Engineering a nanobody against a HicB-like antitoxin protein

The target was a Mesorhizobium protein containing a HicB-like antitoxin domain.

Target sequence: MKNYFALVDKDPDSAFGIRFPDIPGCFSAAGAAEDIVPNAIEALRLWAEDMLVPEPSVRKTIVALPDIRNALANGAQLVSVPLTGGK

Starting nanobody: ELQLVESGGGLVQAGGSLTVSCAASGDTLSNYYVGWSRQAPGKERELVAEIQSGDSIVYADTVKGRFTISRDNAKNTLYLQMNSLKPEDTAMYYCAALHKKRIAFGRRHWGQGTQVTVSG

The predicted pose of the binder on its target:
């Protein structure tokens, strides 16, 4: 079972945004915090049905990326998301 | 409901250029995150380019500097300009759209694809 990091952020007056640094173009959203992980799991599963899924990076690699470092400094968080039901 | 039709594919020599288009109907592309993917024979579909939140653009590393995605909202059309084409760019090219208000559980809308074949 592979796990991918998802970057989670929230602007004022908006839903949580969810994207995968290892998988450009795979993203999701959540209206409530308890939906973040379930929605991220479903988005990743749907991506894998139709699209190539790159190999996951370790946390150290992800946090070294300049845009990720900046997002984390501005209050974003990383969560680990399992790839379920994949191809 | 949204429908996507790609066009502009064809046979081109290596080093050449080609533009593919994606005409949308049934809804307005500005309501969607839009992009291009491609599928070579025997391979899985891979992302080529996408216009994301805040009009930021993502390109696959294999096409950066050679391909340009653009959108004309007045014509409800998405474009992919492909320059310096290589044989490994040979694939069926698909446009895709994901509704901005349904991204949590929404599936992408896909067109039928347009074939790009790069010889030499």

The site ran from a target loop at P24 and G25, along a strand from F27 to A29, to a helical stretch from N39 to D50 and the following loop at M51 and L52. Numbering is sequential along each chain and follows no antibody scheme.

Initially, binder Y33 in CDR1 and L98 and I103 in CDR3 gathered around target F27. CDR3 also reached the helix, while framework residues covered target M51 and L52. Each variant was made from and compared with the best design so far, called the template. All structures and outcomes came from computation, and none from an assay.

Variant 1 combined S53L in CDR2 with R102N and F105H in CDR3. If these mutations were made, binding would probably improve. L53 rested against target F27, offering the ring a nonpolar surface that serine lacked, while binder L98 lost its contact there. H105 only grazed target N39, E42 and L46, whereas phenylalanine had packed against N39. Position 102 had no stable contact in either form. The gain could not be assigned to one mutation, and all three entered the template.

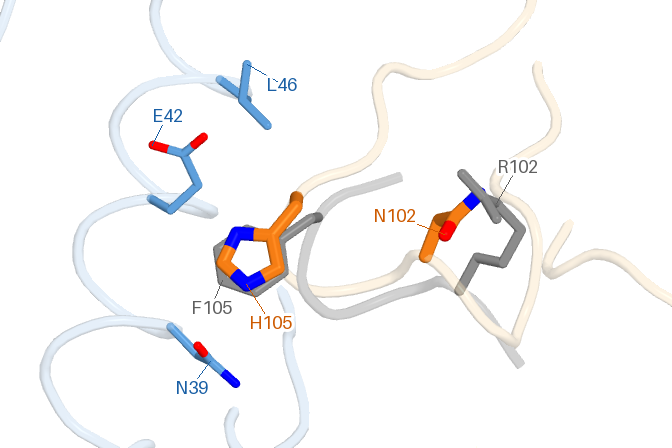
F105H and R102N are shown with old side chains in gray, new ones in orange and target N39, E42 and L46 in blue. In every panel, a dashed line is a polar contact in that particular model; the text counts only contacts that most of the models share.

Variant 2 made A104H in CDR3: predicted binding deteriorated relative to the template. Both residues lay against target N39, so the contacts did not explain the loss, although the larger ring may have fitted less easily. Alanine was kept.

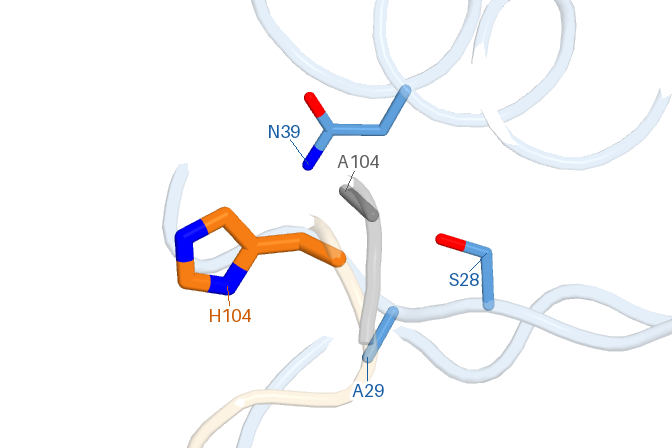
A104H is shown beside target S28, A29 and N39.

Carrying R108L in CDR3, variant 3 was predicted to bind far more weakly than the template. Arginine had hydrogen-bonded to the backbone of target G25 and leaned on target W47. The variant could not be placed reliably, plausibly because a leucine side chain cannot donate that bond. R108 stayed.

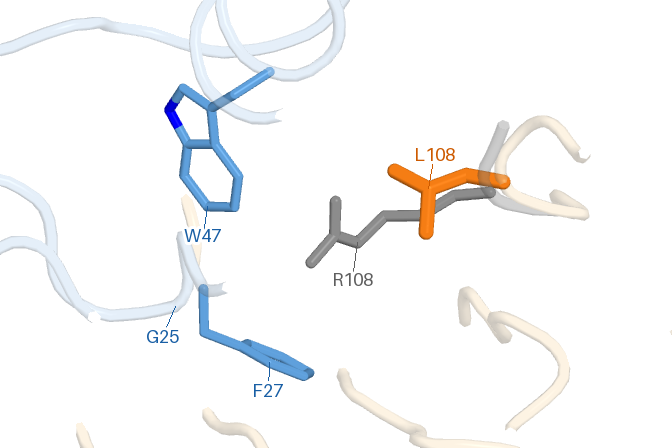
R108L is overlaid on the template's pose near target G25, F27 and W47.

Judged against the template, L53W in variant 4 conferred essentially no change in predicted binding. Tryptophan gave up the leucine's contact with target F27, while binder H105 gained packing and a hydrogen bond with target E42. These changes may have offset each other, and L53 was retained.

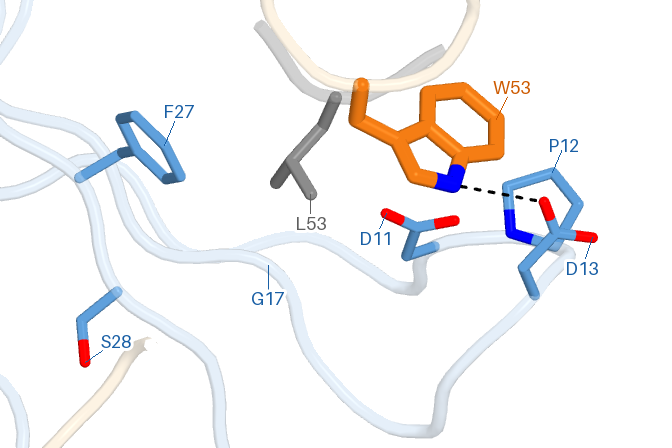
L53W is shown with target D11, P12, D13, G17, F27 and S28.

Variant 5 joined Y33A to the CDR3 mutations G106Q and R107Y. Their effect was to weaken predicted binding greatly. In the template, Y33 met target F27, G106 brushed target L46, and R107 lay on L46 and formed a salt bridge with target E49, despite the like charge of target R45 nearby. No dependable pose emerged. Losing both the ring at 33 and the salt bridge could have been responsible, and the set was discarded.

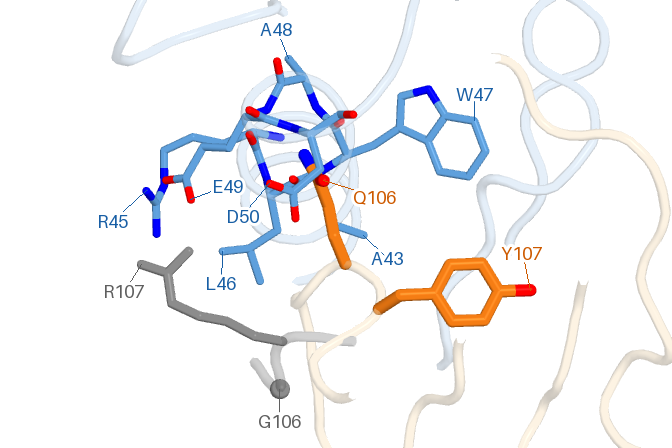
G106Q and R107Y are overlaid on the template's pose near target R45, L46, E49 and their neighbors.

If Y33L were made alone, as in variant 6, binding would probably be compromised. Leucine scarcely reached target F27, on which tyrosine had packed. Binder L47, L53 and A104 also lost their respective contacts with target W47, F27 and N39, although H105 gained a hydrogen bond to target E42. Poorer coverage of F27 may have loosened the wider interface. The template kept Y33.

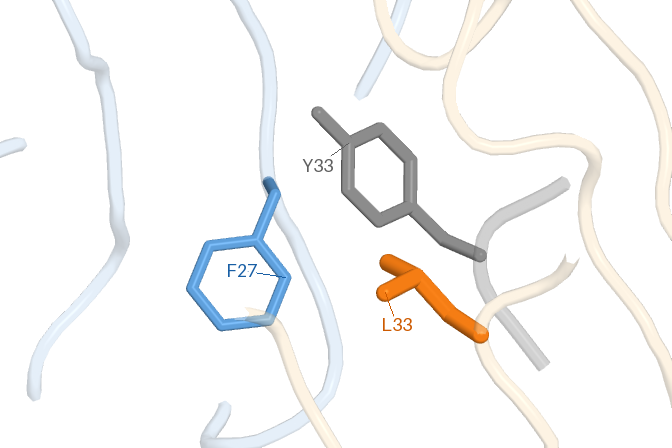
Y33L is shown beside target F27.

Variant 7 combined Y33I, I103Y and R108H: predicted binding deteriorated sharply. The original residues had covered target F27, S28 and W47 and bonded to the G25 backbone. With no reliable pose, the cause remained uncertain, though variant 3 made the loss of R108 a suspect. None was adopted.

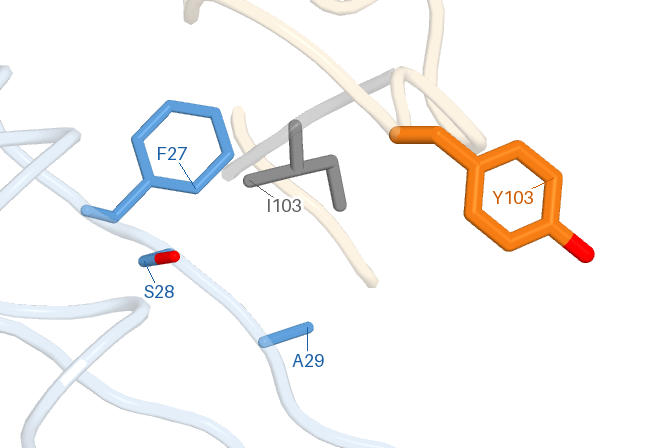
I103Y is overlaid on the template's pose beside target F27, S28 and A29.

Carrying L53V, R107S and R108W, variant 8 formed a far weaker modelled interaction than the template. Its position on the target was unresolved. It shortened a side chain that had touched target F27 and removed the arginines bonded to target E49 and G25, so lost polar anchoring was a reasonable explanation. The template was unchanged.

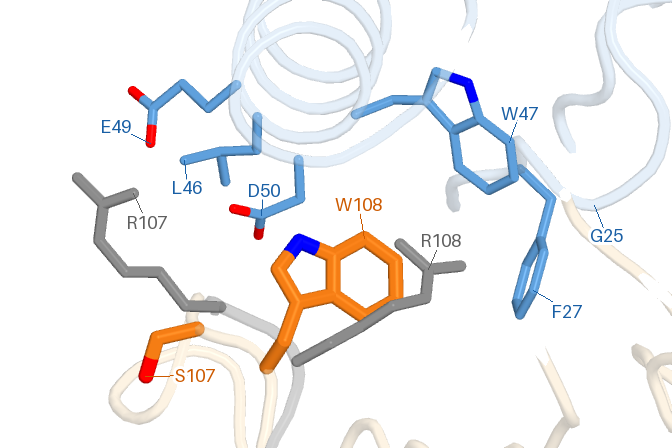
R108W and R107S are overlaid on the template's pose near target G25, F27, L46, W47, E49 and D50.

Compared with the template, Y33E in variant 9 conferred diminished predicted binding. The tyrosine's packing on target F27 dwindled to a glancing contact, and a carboxylate was presumably a poor partner for that nonpolar ring. Binder H105 again gained a hydrogen bond to target E42, which evidently did not compensate. The mutation was dropped.

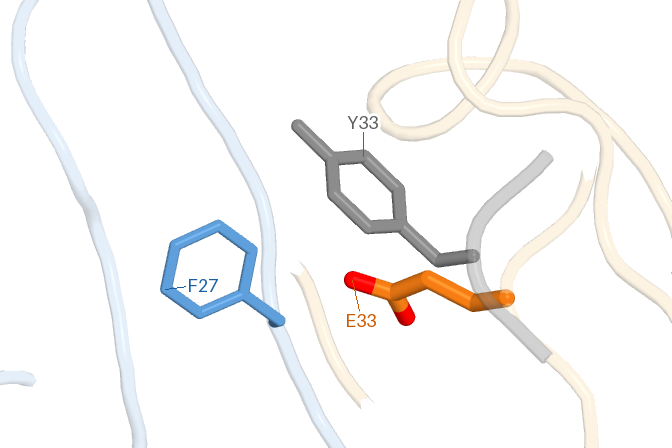
Y33E is shown beside target F27.

What Y33I and I103L did in variant 10 was strengthen predicted binding. I33 preserved the packing on target F27, and L103 that on target F27 and S28. Binder Q52 gained a hydrogen bond to the backbone of target P24, while A104 bonded through its own backbone to target S28 and settled against A29. Meanwhile, binder S37 left target M51, and binder L47 left target P24 and W47. The reshaped hydrophobic pair may have seated CDR3 better along the strand. Neither mutation was tested alone, and both joined the template.

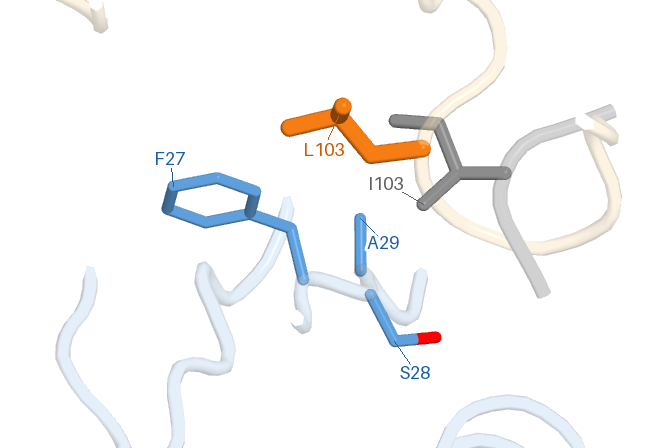
I103L is shown with target F27, S28 and A29.

If V58L were added in CDR2, as in variant 11, binding would probably improve. Both side chains contacted target P24, but the longer leucine may have covered the proline ring more fully. Elsewhere, binder R107 gained packing on target L46, and binder E46 lost contact with target L52. This variant became the template.

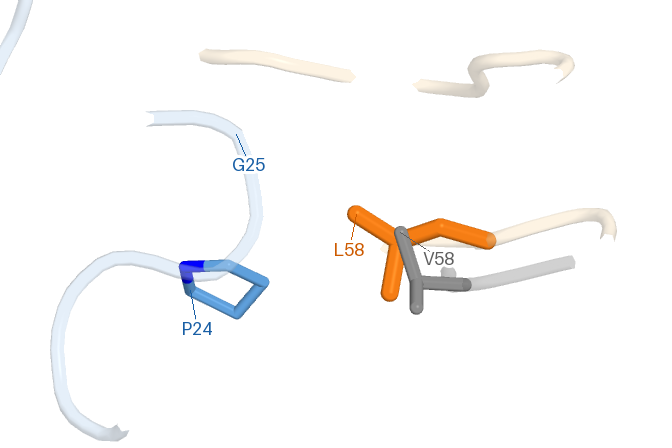
V58L is shown beside target P24 and G25.

Variant 12 made R108H alone: predicted binding fell far below that of the template. The hydrogen bond to the backbone of target G25 disappeared, and histidine found no lasting contact. Histidine can donate hydrogen bonds, so this result and that of R108L suggested a need for arginine's reach or charge. R108 was retained.

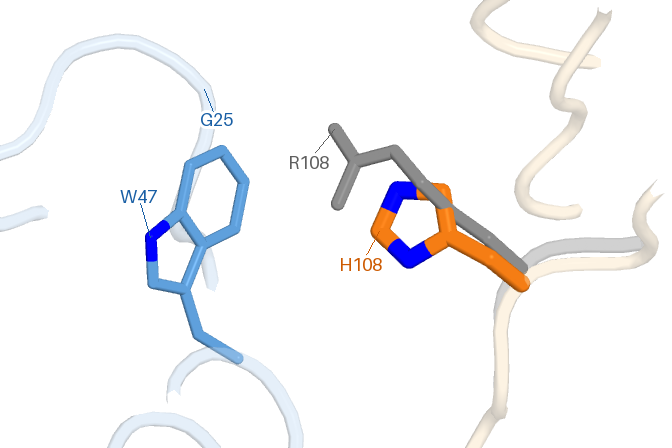
R108H is shown with target G25 and W47.

Carrying I33F, L53S and N102R, variant 13 was expected to bind much more weakly than the template. Phenylalanine lay against target F27 as isoleucine had, and positions 53 and 102 had no stable contacts before or after reverting to their starting residues. The contacts therefore left the loss unexplained, and the set was rejected.

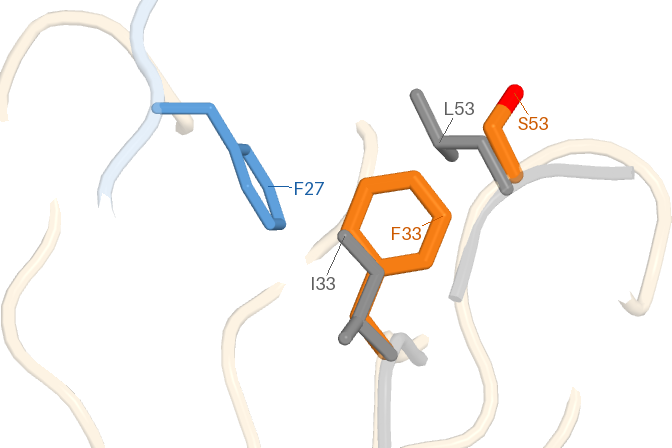
I33F and L53S are shown near target F27.

Judged against the template, E50I in CDR2 and L103T in CDR3 gave variant 14 greatly diminished predicted binding. E50 had skimmed target G25 and F27, while L103 had covered F27 and S28. The small, polar threonine may have covered the strand poorly, but no trustworthy pose was obtained, and E50I could also have contributed. Neither was kept.

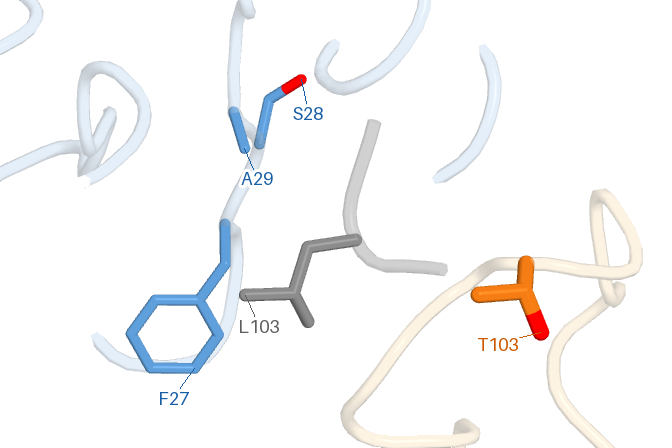
L103T is overlaid on the template's pose beside target F27, S28 and A29.

The effect of L58V and G106R in variant 15 was to weaken predicted binding severely. Valine only brushed target P24, where leucine had packed, and arginine, like glycine, hardly met target L46. Binder E46 regained its contact with target L52. The result agreed with the preference for L58, although replacing a flexible glycine might also have strained CDR3. The template stood.

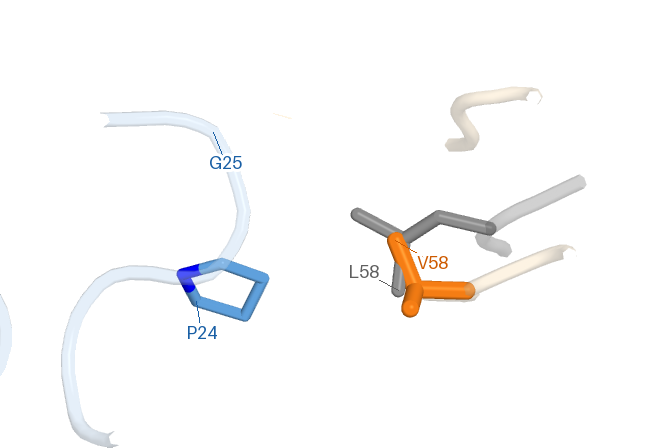
L58V is shown beside target P24 and G25.

If Q52Y in CDR2 were combined with H105R and R107E, as in variant 16, binding would probably be badly compromised. Q52 had rested on target F27, H105 had hydrogen-bonded to target E42, and R107 had engaged target L46 and E49. The variant had no reliable placement. Repulsion between binder E107 and target E49 was one possible cause, and all three mutations were discarded.

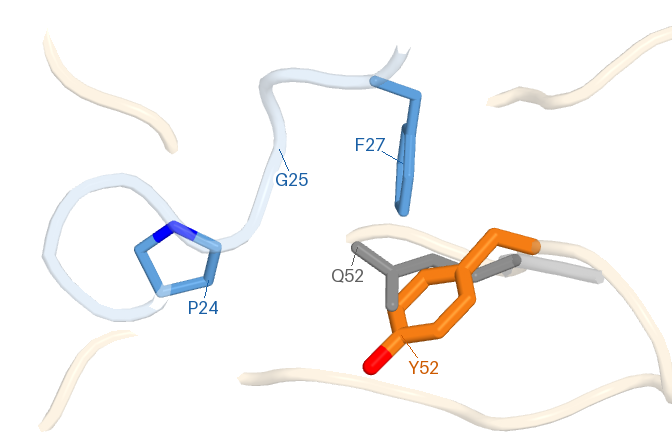
Q52Y is overlaid on the template's pose near target P24, G25 and F27.

Variant 17 paired A104R with R108T: predicted binding deteriorated greatly. A bulky residue replaced the alanine nestled against target S28 and A29, and a short one replaced the arginine bonded to target G25. Either could have disturbed the fit, but the pose was too uncertain to tell. Neither was carried forward.

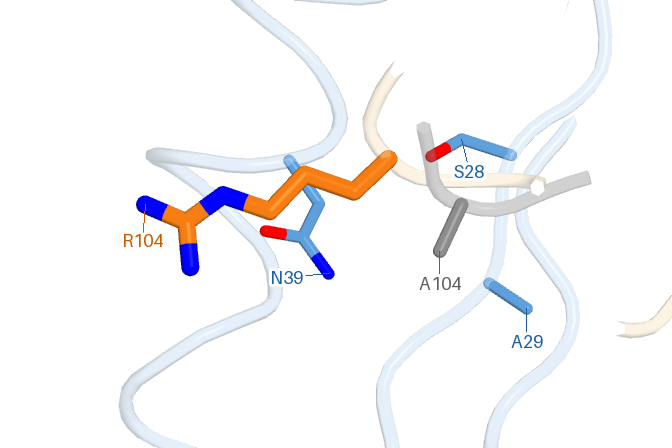
A104R is overlaid on the template's pose near target S28, A29 and N39.

Carrying H105N and R108L, variant 18 formed a far weaker predicted interaction than the template. The residues bonded to target E42 and G25 were both replaced, and no convincing pose remained. R108L alone had been very damaging earlier, so little could be concluded about H105N. The template was retained.

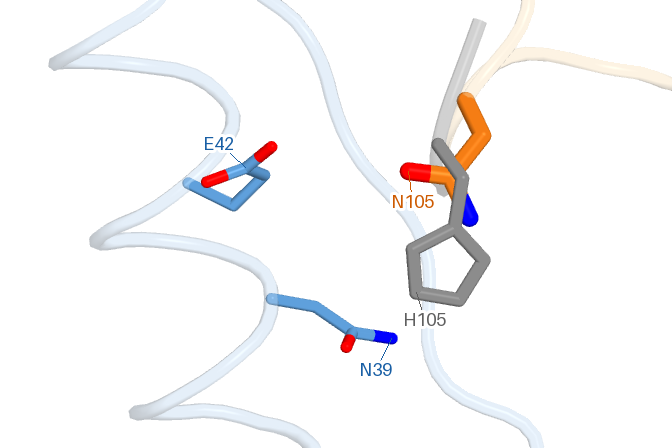
H105N is shown with target N39 and E42.

The best design overall was variant 11, carrying Y33I, S53L, V58L, R102N, I103L and F105H. It was predicted to bind far better than the starting nanobody, and its interface was modelled with moderate confidence.

Final sequence: ELQLVESGGGLVQAGGSLTVSCAASGDTLSNYIVGWSRQAPGKERELVAEIQLGDSILYADTVKGRFTISRDNAKNTLYLQMNSLKPEDTAMYYCAALHKKNLAHGRRHWGQGTQVTVSG

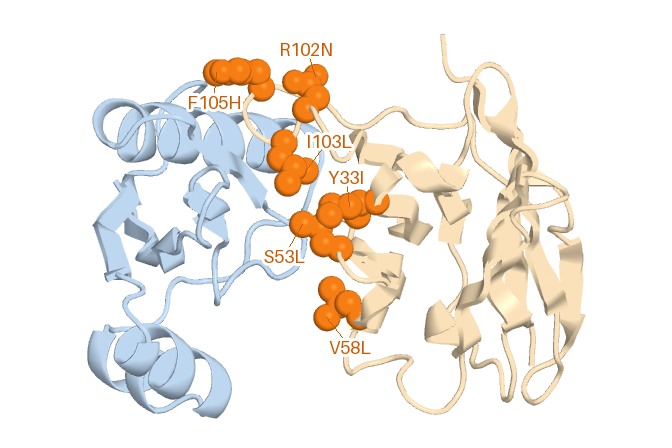
The final complex is shown with the target in pale blue, the binder in pale orange and side chains that differ from the start as orange spheres.

Against this target, the predictions favored well-fitted aliphatic side chains on the binder: I33 with L103 around target F27, and L58 on target P24. Binder Q52 also packed on F27, while a small A104 lay along the strand and bonded to target S28. The best-supported polar requirement was R108, reaching the backbone of target G25, since every variant lacking it fared far worse. H105 and R107 complemented target E42 and E49, although neither position was varied alone. The unmutated framework residues E44, R45, L47 and W110 completed the interface at target W47 and D50 to L52. The predictions argued against replacing R108, placing leucine or glutamate at 33, or enlarging A104, and more tentatively against a small polar residue at 103 or losing the positive charge at 107.